# Nanobody variants against a Paenibacillaceae DUF4183 protein

The target is a DUF4183 domain-containing protein from Paenibacillaceae.

Target sequence: MPIVVPFEASRKFVTTAGQGTGSDASFSIAATSFIDDTGNSAIAFPNRYSYYLLDINGVLQLSSASTVSGNSITIPNGDTLDANIPILVEFIVN

Starting nanobody, numbered sequentially along the chain: QVQLVESGGGMVQPGGSLRLSCAASGFTFGSYPMSWVRRAPGKGPEWVSTILFNDGMTSYADSVKGRFTISRDNAKNTLYLQMNSLKPEDTALYYCARGVINKGKLLSDHWGQGTQVTVSS

Backbone model:
């Protein structure tokens, strides 16, 4: 019999720290500066998701280390990272 | 100086397998996206596969999906391409390329000399 099982999917976005703008608390990276998991330039981050994970150079960050909107992620003090440091944002959507 | 040296090419019959390697030096290997690009006789370059940082996200051209697997070993500064179920259409000079991300696009800023793969009966 049909039951509706929630479908969780991962949406992954990758860039480098040097693609961000601003400094200190305002440092942010536009979603359009990311490559999405289809290999294309991202247009926007998902509007609906259960949660997201931020990985900086392979190190998972606490959720308090960033904030996300549909068009950017703000990472306070991310301007201190070397420009080629990889940034991965993974959204878990349902 | 950035150096990329491909190896592992050769002659193989259709349906066969080869594993390509690319030895990288002169940069922090794990911090760069890496790609395989191929150039068949009389054709322009064709993107084959990309791996973004640390065995992270991978992507493949439709023509190789399911047959080729890209991987990297950051401890050995080496990029790999496992090529299975090879077809005559896979005959090409295969290049290892170092990538950079700029405004949501992957660009190549350095290339190796390539390794020849020939698939024929």
């Amino acid at each position: 019999m049909p039951i509706v099982v929630p479908f969780e999917a991962s949406r992954k976005f990758v860039t480098t720290a040097g693609q961000g703008t601003g400094s200190d608390a305002s440092f942010s990276i536009a979603a359009t500066s990311f490559i999405d998991d289809t290999g294309n330039s991202a247009i926007a981050f998902p509007n609906r998701y259960s949660y997201y994970l931020l990985d900086i150079n392979g190190v998972l960050q606490l959720s308090s280390a960033s904030t996300v909107s549909g068009n950017s992620i703000t990472i306070p003090n991310g301007d201190t990272l070397d420009a080629n440091i990889p940034i991965l944002v993974e959204f878990i959507v349902n | 100086q950035v150096q990329l040296v491909e190896s592992g090419g050769g002659m193989v019959q259709p349906g066969g397998s080869l594993r390509l390697s690319c030895a990288a030096s002169g940069f922090t290997f794990g911090s760069y996206p890496m790609s395989w690009v191929r150039r068949a006789p009389g054709k322009g370059p064709e993107w084959v596969s990309t791996i973004l940082f640390n065995d992270g996200m991978t992507s493949y051209a439709d023509s190789v999906k399911g047959r080729f697997t890209i991987s990297r070993d950051n401890a050995k500064n080496t990029l790999y391409l496992q090529m299975n179920s090879l077809k005559p259409e896979d005959t090409a000079l295969y290049y290892c390329a170092r990538g950079v991300i700029n405004k949501g696009k992957l660009l190549s800023d350095h290339w190796g000399q390539g390794t020849q793969v020939t698939v024929s009966s």

All structures and binding outcomes here are computed predictions, and none comes from an experiment.

## I101Q

The first candidate puts I101Q in CDR3 and ranks worse than the starting design. Isoleucine lies against target V14, T15 and I35, while its backbone hydrogen-bonds to target Q19. The glutamine variant cannot be placed reliably, but a polar amide probably suits this largely nonpolar patch poorly.

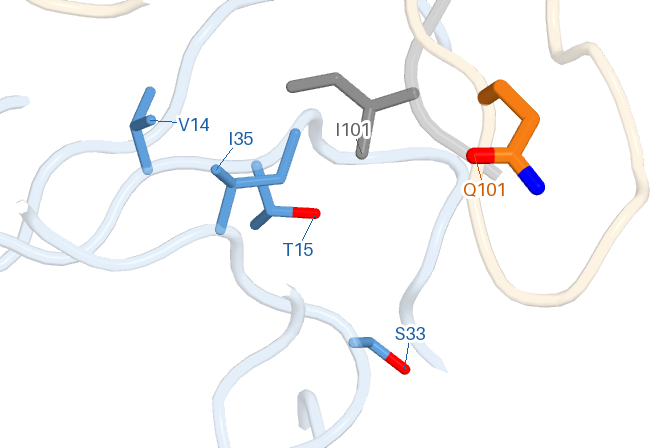
I101Q, with the old side chain gray, the new one orange, and target V14, T15, S33 and I35 blue. Here and below, any dashes link polar atoms that lie close in one sampled model; the text counts only contacts that most of the models share.

## F53W

In CDR2, F53W is predicted to be harmful. Phenylalanine rests on the target's strand residues V14, T16 and P86. Tryptophan yields no dependable binding geometry, so excess bulk is only a plausible explanation.

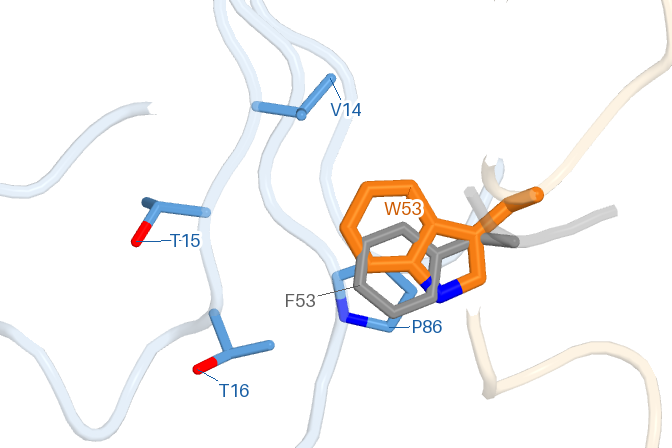
F53W beside target V14, T15, T16 and P86.

## F53W, D55G and T58K

Combining F53W with D55G and T58K, all in CDR2, also ranks worse. Binder D55 and T58 have no persistent target contacts to lose, and the variant's placement is uncertain. The added mutations do not rescue tryptophan.

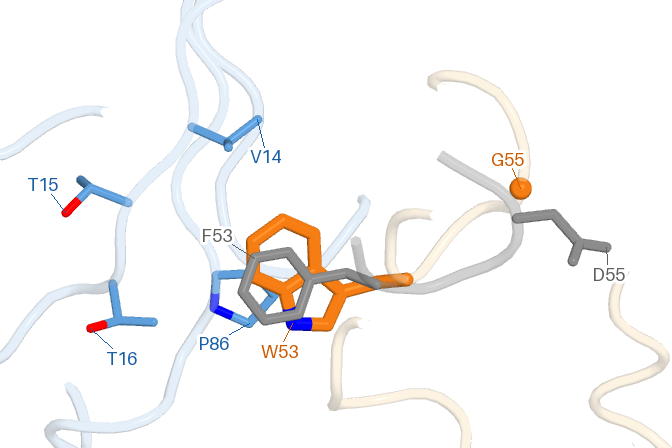
F53W and D55G with target V14, T15, T16 and P86.

## L52F

With L52F in CDR2, the nanobody is expected to be a stronger binder. Leucine reaches only target V14, whereas phenylalanine spans from that strand to loop residue I35, and binder M57 gains contact with target D36. The ring probably covers the hydrophobic patch more fully. This becomes the working design.

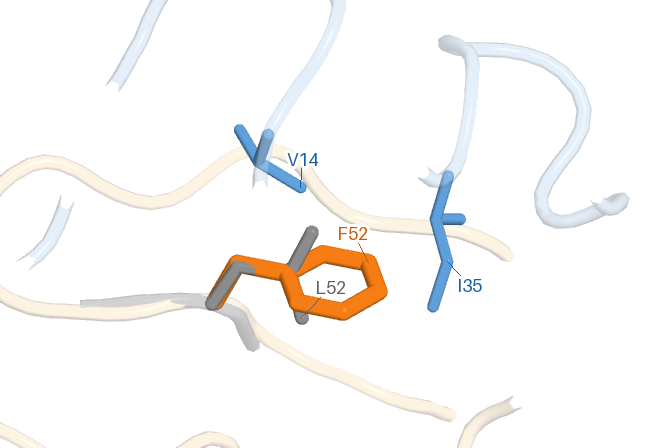
L52F against target V14 and I35.

## N102S

The CDR3 mutation N102S is predicted to be neutral. Asparagine and serine both merely graze target Q19, so shortening this polar side chain seems to change little. The working design keeps N102.

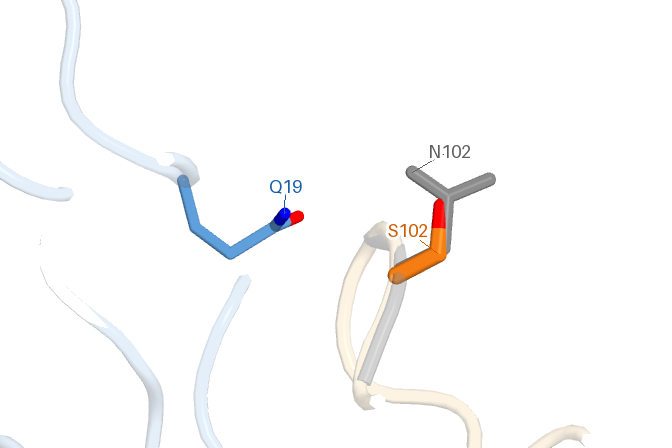
N102S near target Q19.

## I101P

Proline in CDR3, as I101P, ranks far worse. No reliable complex shows what becomes of isoleucine's contacts with target V14, T15 and I35. Proline lacks an amide hydrogen and restricts the backbone, so it may disturb both that packing and the main-chain hydrogen bond to target Q19.

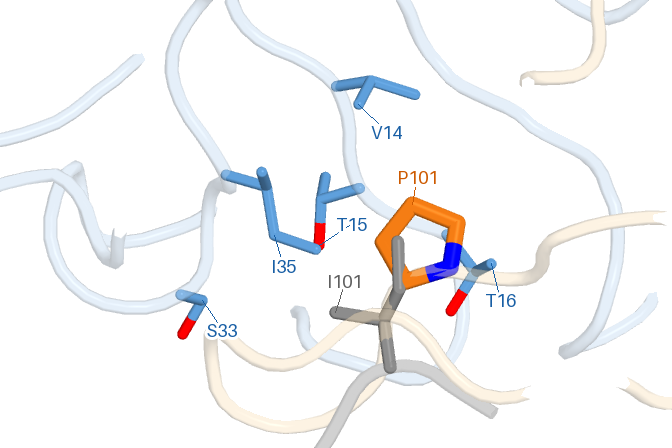
I101P with target V14, T15, T16, S33 and I35.

## S59I

S59I, in CDR2, is predicted to be beneficial. Serine only skims target loop residues T38 and G39, while isoleucine settles against G39. Glycine leaves its backbone accessible, and a larger nonpolar side chain can plausibly lie close along it. I59 joins F52 in the working design.

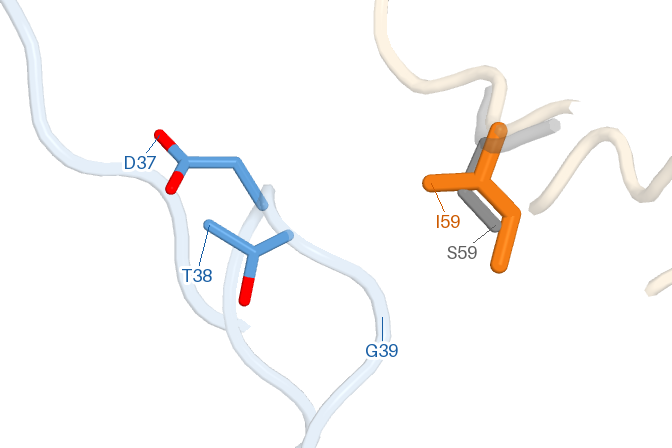
S59I beside target D37, T38 and G39.

## F53W alongside F52 and I59

On this background, F53W is expected to give a weaker binder. Tryptophan retains phenylalanine's contacts with target V14 and P86 and adds T16. The contacts alone therefore do not explain the loss, and F53 stays.

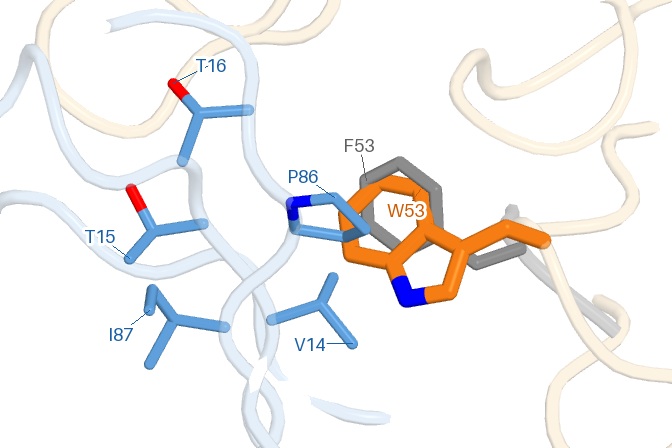
F53W among target V14, T15, T16, P86 and I87.

## S31N, F53W and K103G

This candidate changes each CDR, through S31N, F53W and K103G, and ranks worse. Binder position 31 trades packing against target P86 for glancing contact with N57 and N84, while W53 still meets target V14 and P86. G103 preserves the backbone hydrogen bond to target Q19, but neighbouring G104 loses its main-chain bond to target S33. Extra glycine flexibility might loosen CDR3, although tryptophan alone could account for the outcome.

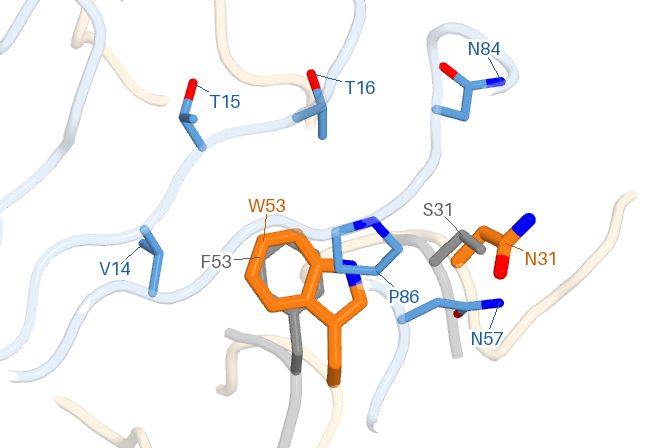
F53W and S31N with target V14, T16, N57, N84 and P86.

## G30S, S31Y and N102D

Together, G30S and S31Y in CDR1 and N102D in CDR3 are predicted to be helpful. Where S31 meets only target P86, tyrosine extends across N84, I85 and P86. Binder positions 30 and 102 remain marginal, near target P86 and Q19 respectively. A broad ring lying along the target loop is an attractive explanation, but no candidate isolates it. All three mutations enter the working design.

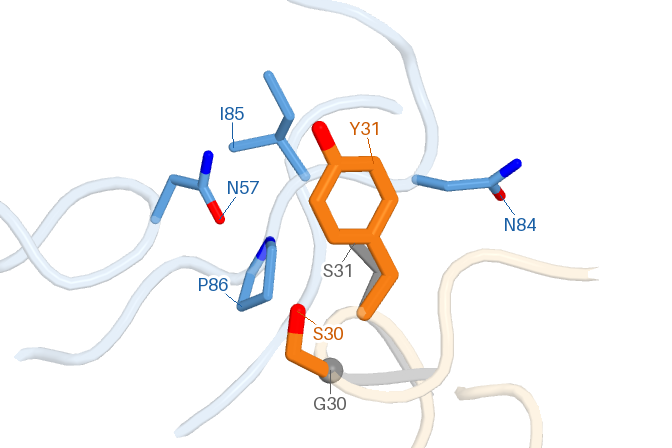
S31Y and G30S beside target N57, N84, I85 and P86.

## F53W alongside Y31

With the new CDR1 in place, F53W is predicted to be deleterious. The indole adds target T15 and T16 to the V14 and P86 contacts, but binder G56 loses its backbone hydrogen bond to target K12. Accommodating the larger ring may shift CDR2.

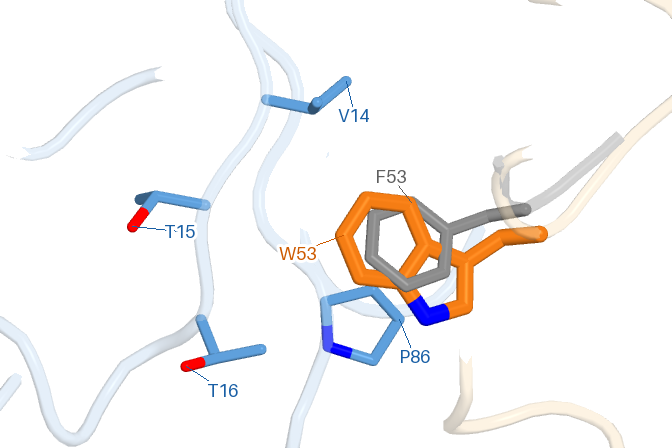
F53W against target V14, T15, T16 and P86.

## F53W, M57F and I59S

The CDR2 combination of F53W, M57F and I59S ranks far worse. W53 keeps target V14 and P86, and F57 adds target K12 to methionine's contacts with V14, D36 and D37. S59, however, lets go of target T38 and G39. Tryptophan at 53 and serine at 59 have each ranked below their alternatives, so their costs may accumulate. The effect of M57F itself is unresolved.

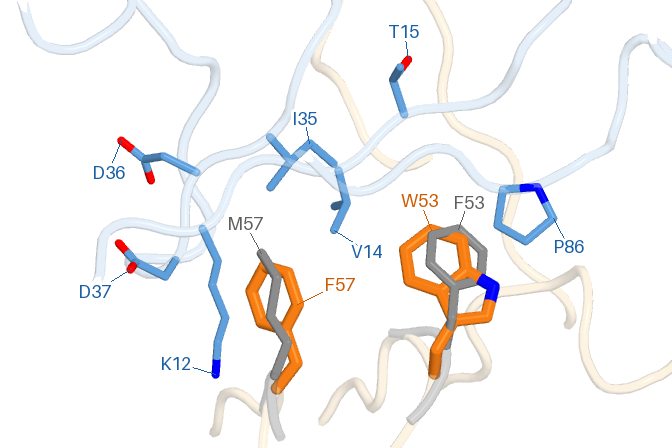
M57F and F53W with target K12, V14, D36, D37 and P86.

## K105S

K105S in CDR3 is predicted to be harmless but brings no gain. Lysine brushes target I35 and S41, and serine brushes only I35, suggesting that the positive charge contributes little here. The working design retains K105.

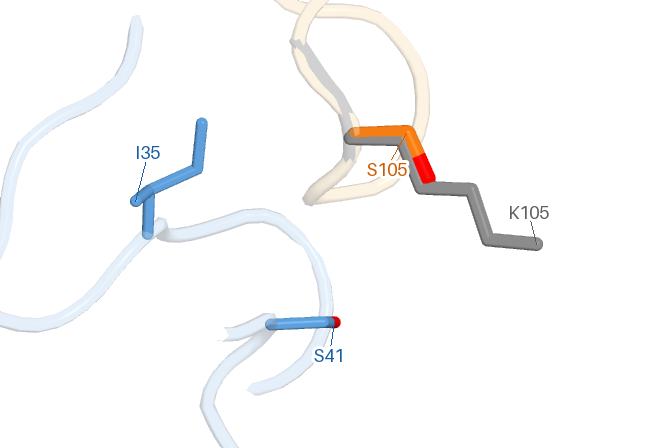
K105S near target I35 and S41.

## Y31Q, F53W and S108I

A weaker binder is expected from Y31Q, F53W and S108I together. Glutamine makes only light contact with target N57 and with N84, I85 and P86, where tyrosine sits snugly. W53 stays on target V14 and P86, and position 108 in CDR3 has no lasting target contact with either side chain. Losing the tyrosine ring may hurt, but tryptophan confounds the comparison.

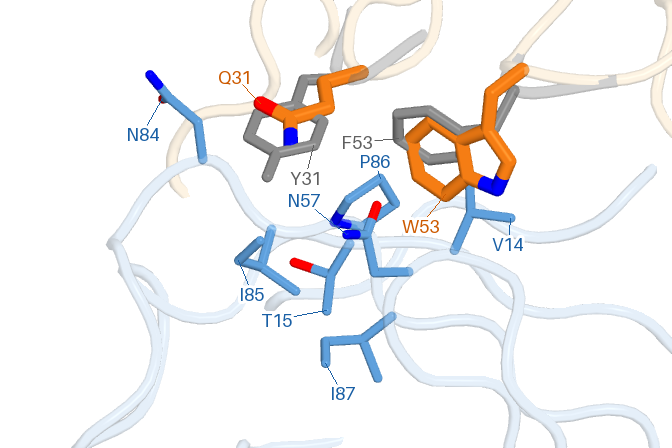
F53W and Y31Q with target V14, N57, N84, I85 and P86.

## I59N, I101Q and K103N

I59N in CDR2, with I101Q and K103N in CDR3, is predicted to be strongly deleterious. The complex cannot be modelled with confidence. Amides replace the isoleucines that cover target T38 and G39 and the V14, T15 and I35 patch, probably weakening nonpolar packing. K103 bonds to target Q19 through its backbone, which asparagine could in principle also do.

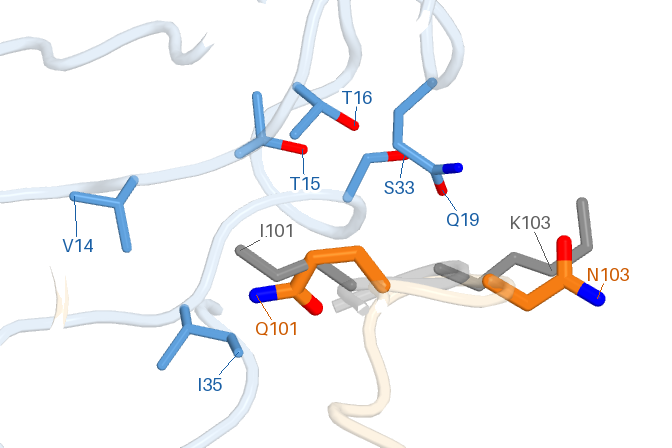
I101Q and K103N laid onto the working design's pose, with target V14, T15, Q19 and I35.

## G104N

On its own, G104N in CDR3 ranks far worse. Glycine hydrogen-bonds through its backbone to target S41 and to the main chain of S33, in a helix. Asparagine keeps the S41 bond, adds hydrogen bonds to S41 and the T32 backbone, and presses against T32, S33 and S41, yet the S33 main-chain bond disappears. A side chain here probably prevents the close backbone approach that glycine allows.

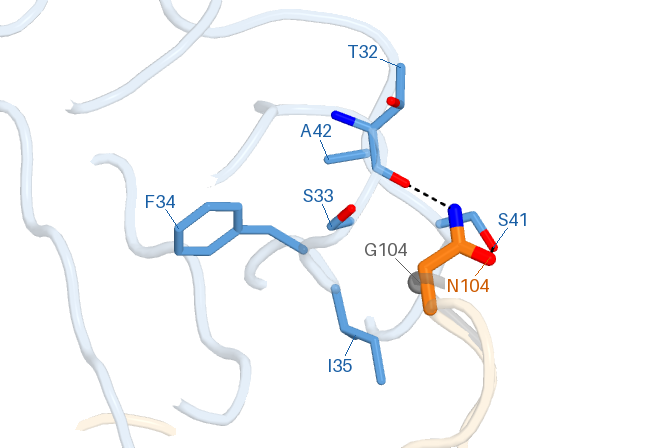
G104N among target T32, S33, F34, I35 and S41.

## F53Y, M57N and L106F

The candidate carrying F53Y and M57N in CDR2 and L106F in CDR3 is expected to be a much weaker binder. In the working design, F53 covers target V14 and P86, M57 lies along V14, D36 and D37, and L106 just reaches I35. Added polarity around target V14 could be costly, but without a trustworthy structure or separate variants, the cause remains open.

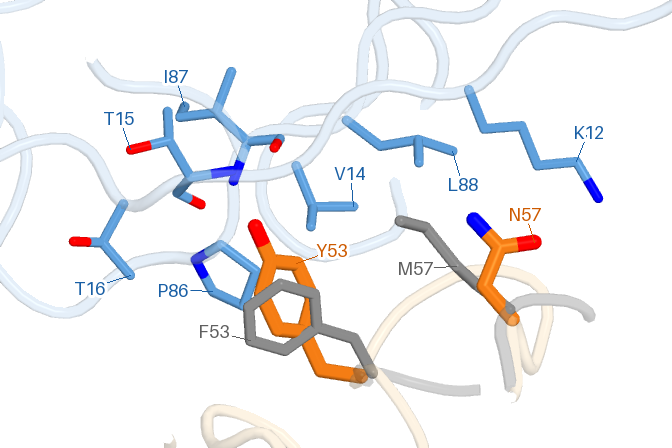
F53Y and M57N laid onto the working design's pose, with target K12, V14, P86 and L88.

## Y32F, F53D and G56R

Y32F in CDR1, with F53D and G56R in CDR2, is predicted to be neutral overall. F32 replaces a hydrogen bond to target N84 with packing, and binder Y31 gains contact with target N57. D53 gives up target V14 and P86 and sits near the like charge of target D55. R56 forms a salt bridge with that same target aspartate, in place of glycine's backbone bond to target K12. Gains and losses may cancel, and the working design is unchanged.

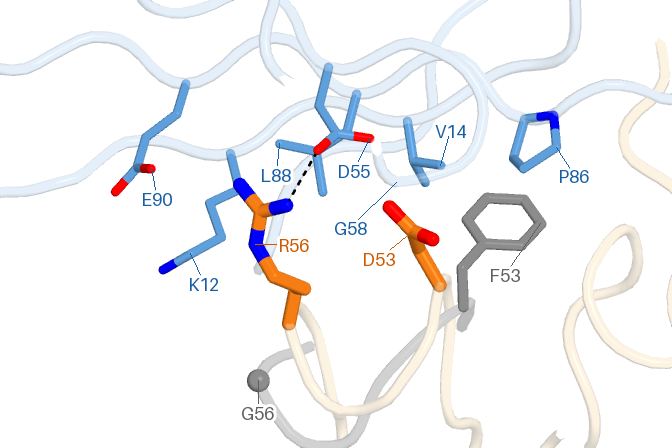
F53D and G56R with target K12, V14, D55 and P86.

## The design with G30S, S31Y, L52F, S59I and N102D

The best design carries these five mutations and ranks far better than the start, with moderate confidence in its predicted interface.

Its sequence: QVQLVESGGGMVQPGGSLRLSCAASGFTFSYYPMSWVRRAPGKGPEWVSTIFFNDGMTIYADSVKGRFTISRDNAKNTLYLQMNSLKPEDTALYYCARGVIDKGKLLSDHWGQGTQVTVSS

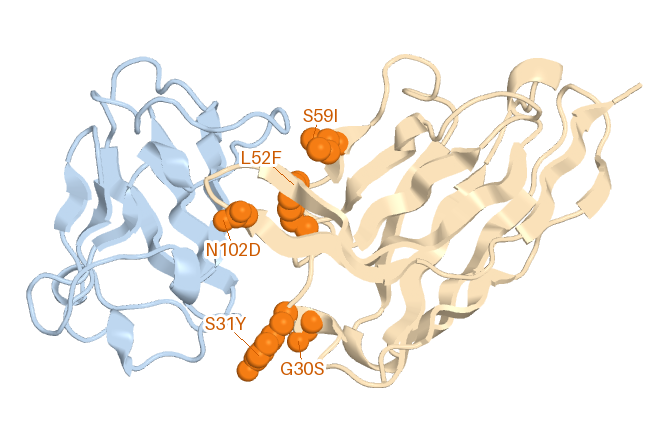
The whole complex, with the target pale blue, the binder pale orange and side chains that differ from the start as orange spheres.

## What this target wants from a binder

The predictions favor hydrophobic coverage around target V14, I35 and P86, supplied by binder F52, F53, M57 and I101. Single mutations support phenylalanine over leucine at 52, isoleucine at 101, and isoleucine over serine at 59, against target T38 and G39. Tyrosine at 31 appears to suit the stretch from target N84 to P86, though that evidence comes from combined mutations.

The modelled interface also uses backbone hydrogen bonds, from binder G56 to target K12, from I101 and K103 to Q19, and from G104 to S33 and S41. Peripheral binder positions 102 and 105 tolerate serine.

The predictions disfavor glutamine or proline at 101, asparagine at 104 and tryptophan at 53, although F53 can give way to aspartate when Y32F and G56R accompany it. Extra contact is not enough in itself: the favored designs extend nonpolar packing while keeping glycine at 104 and the backbone hydrogen bonds intact.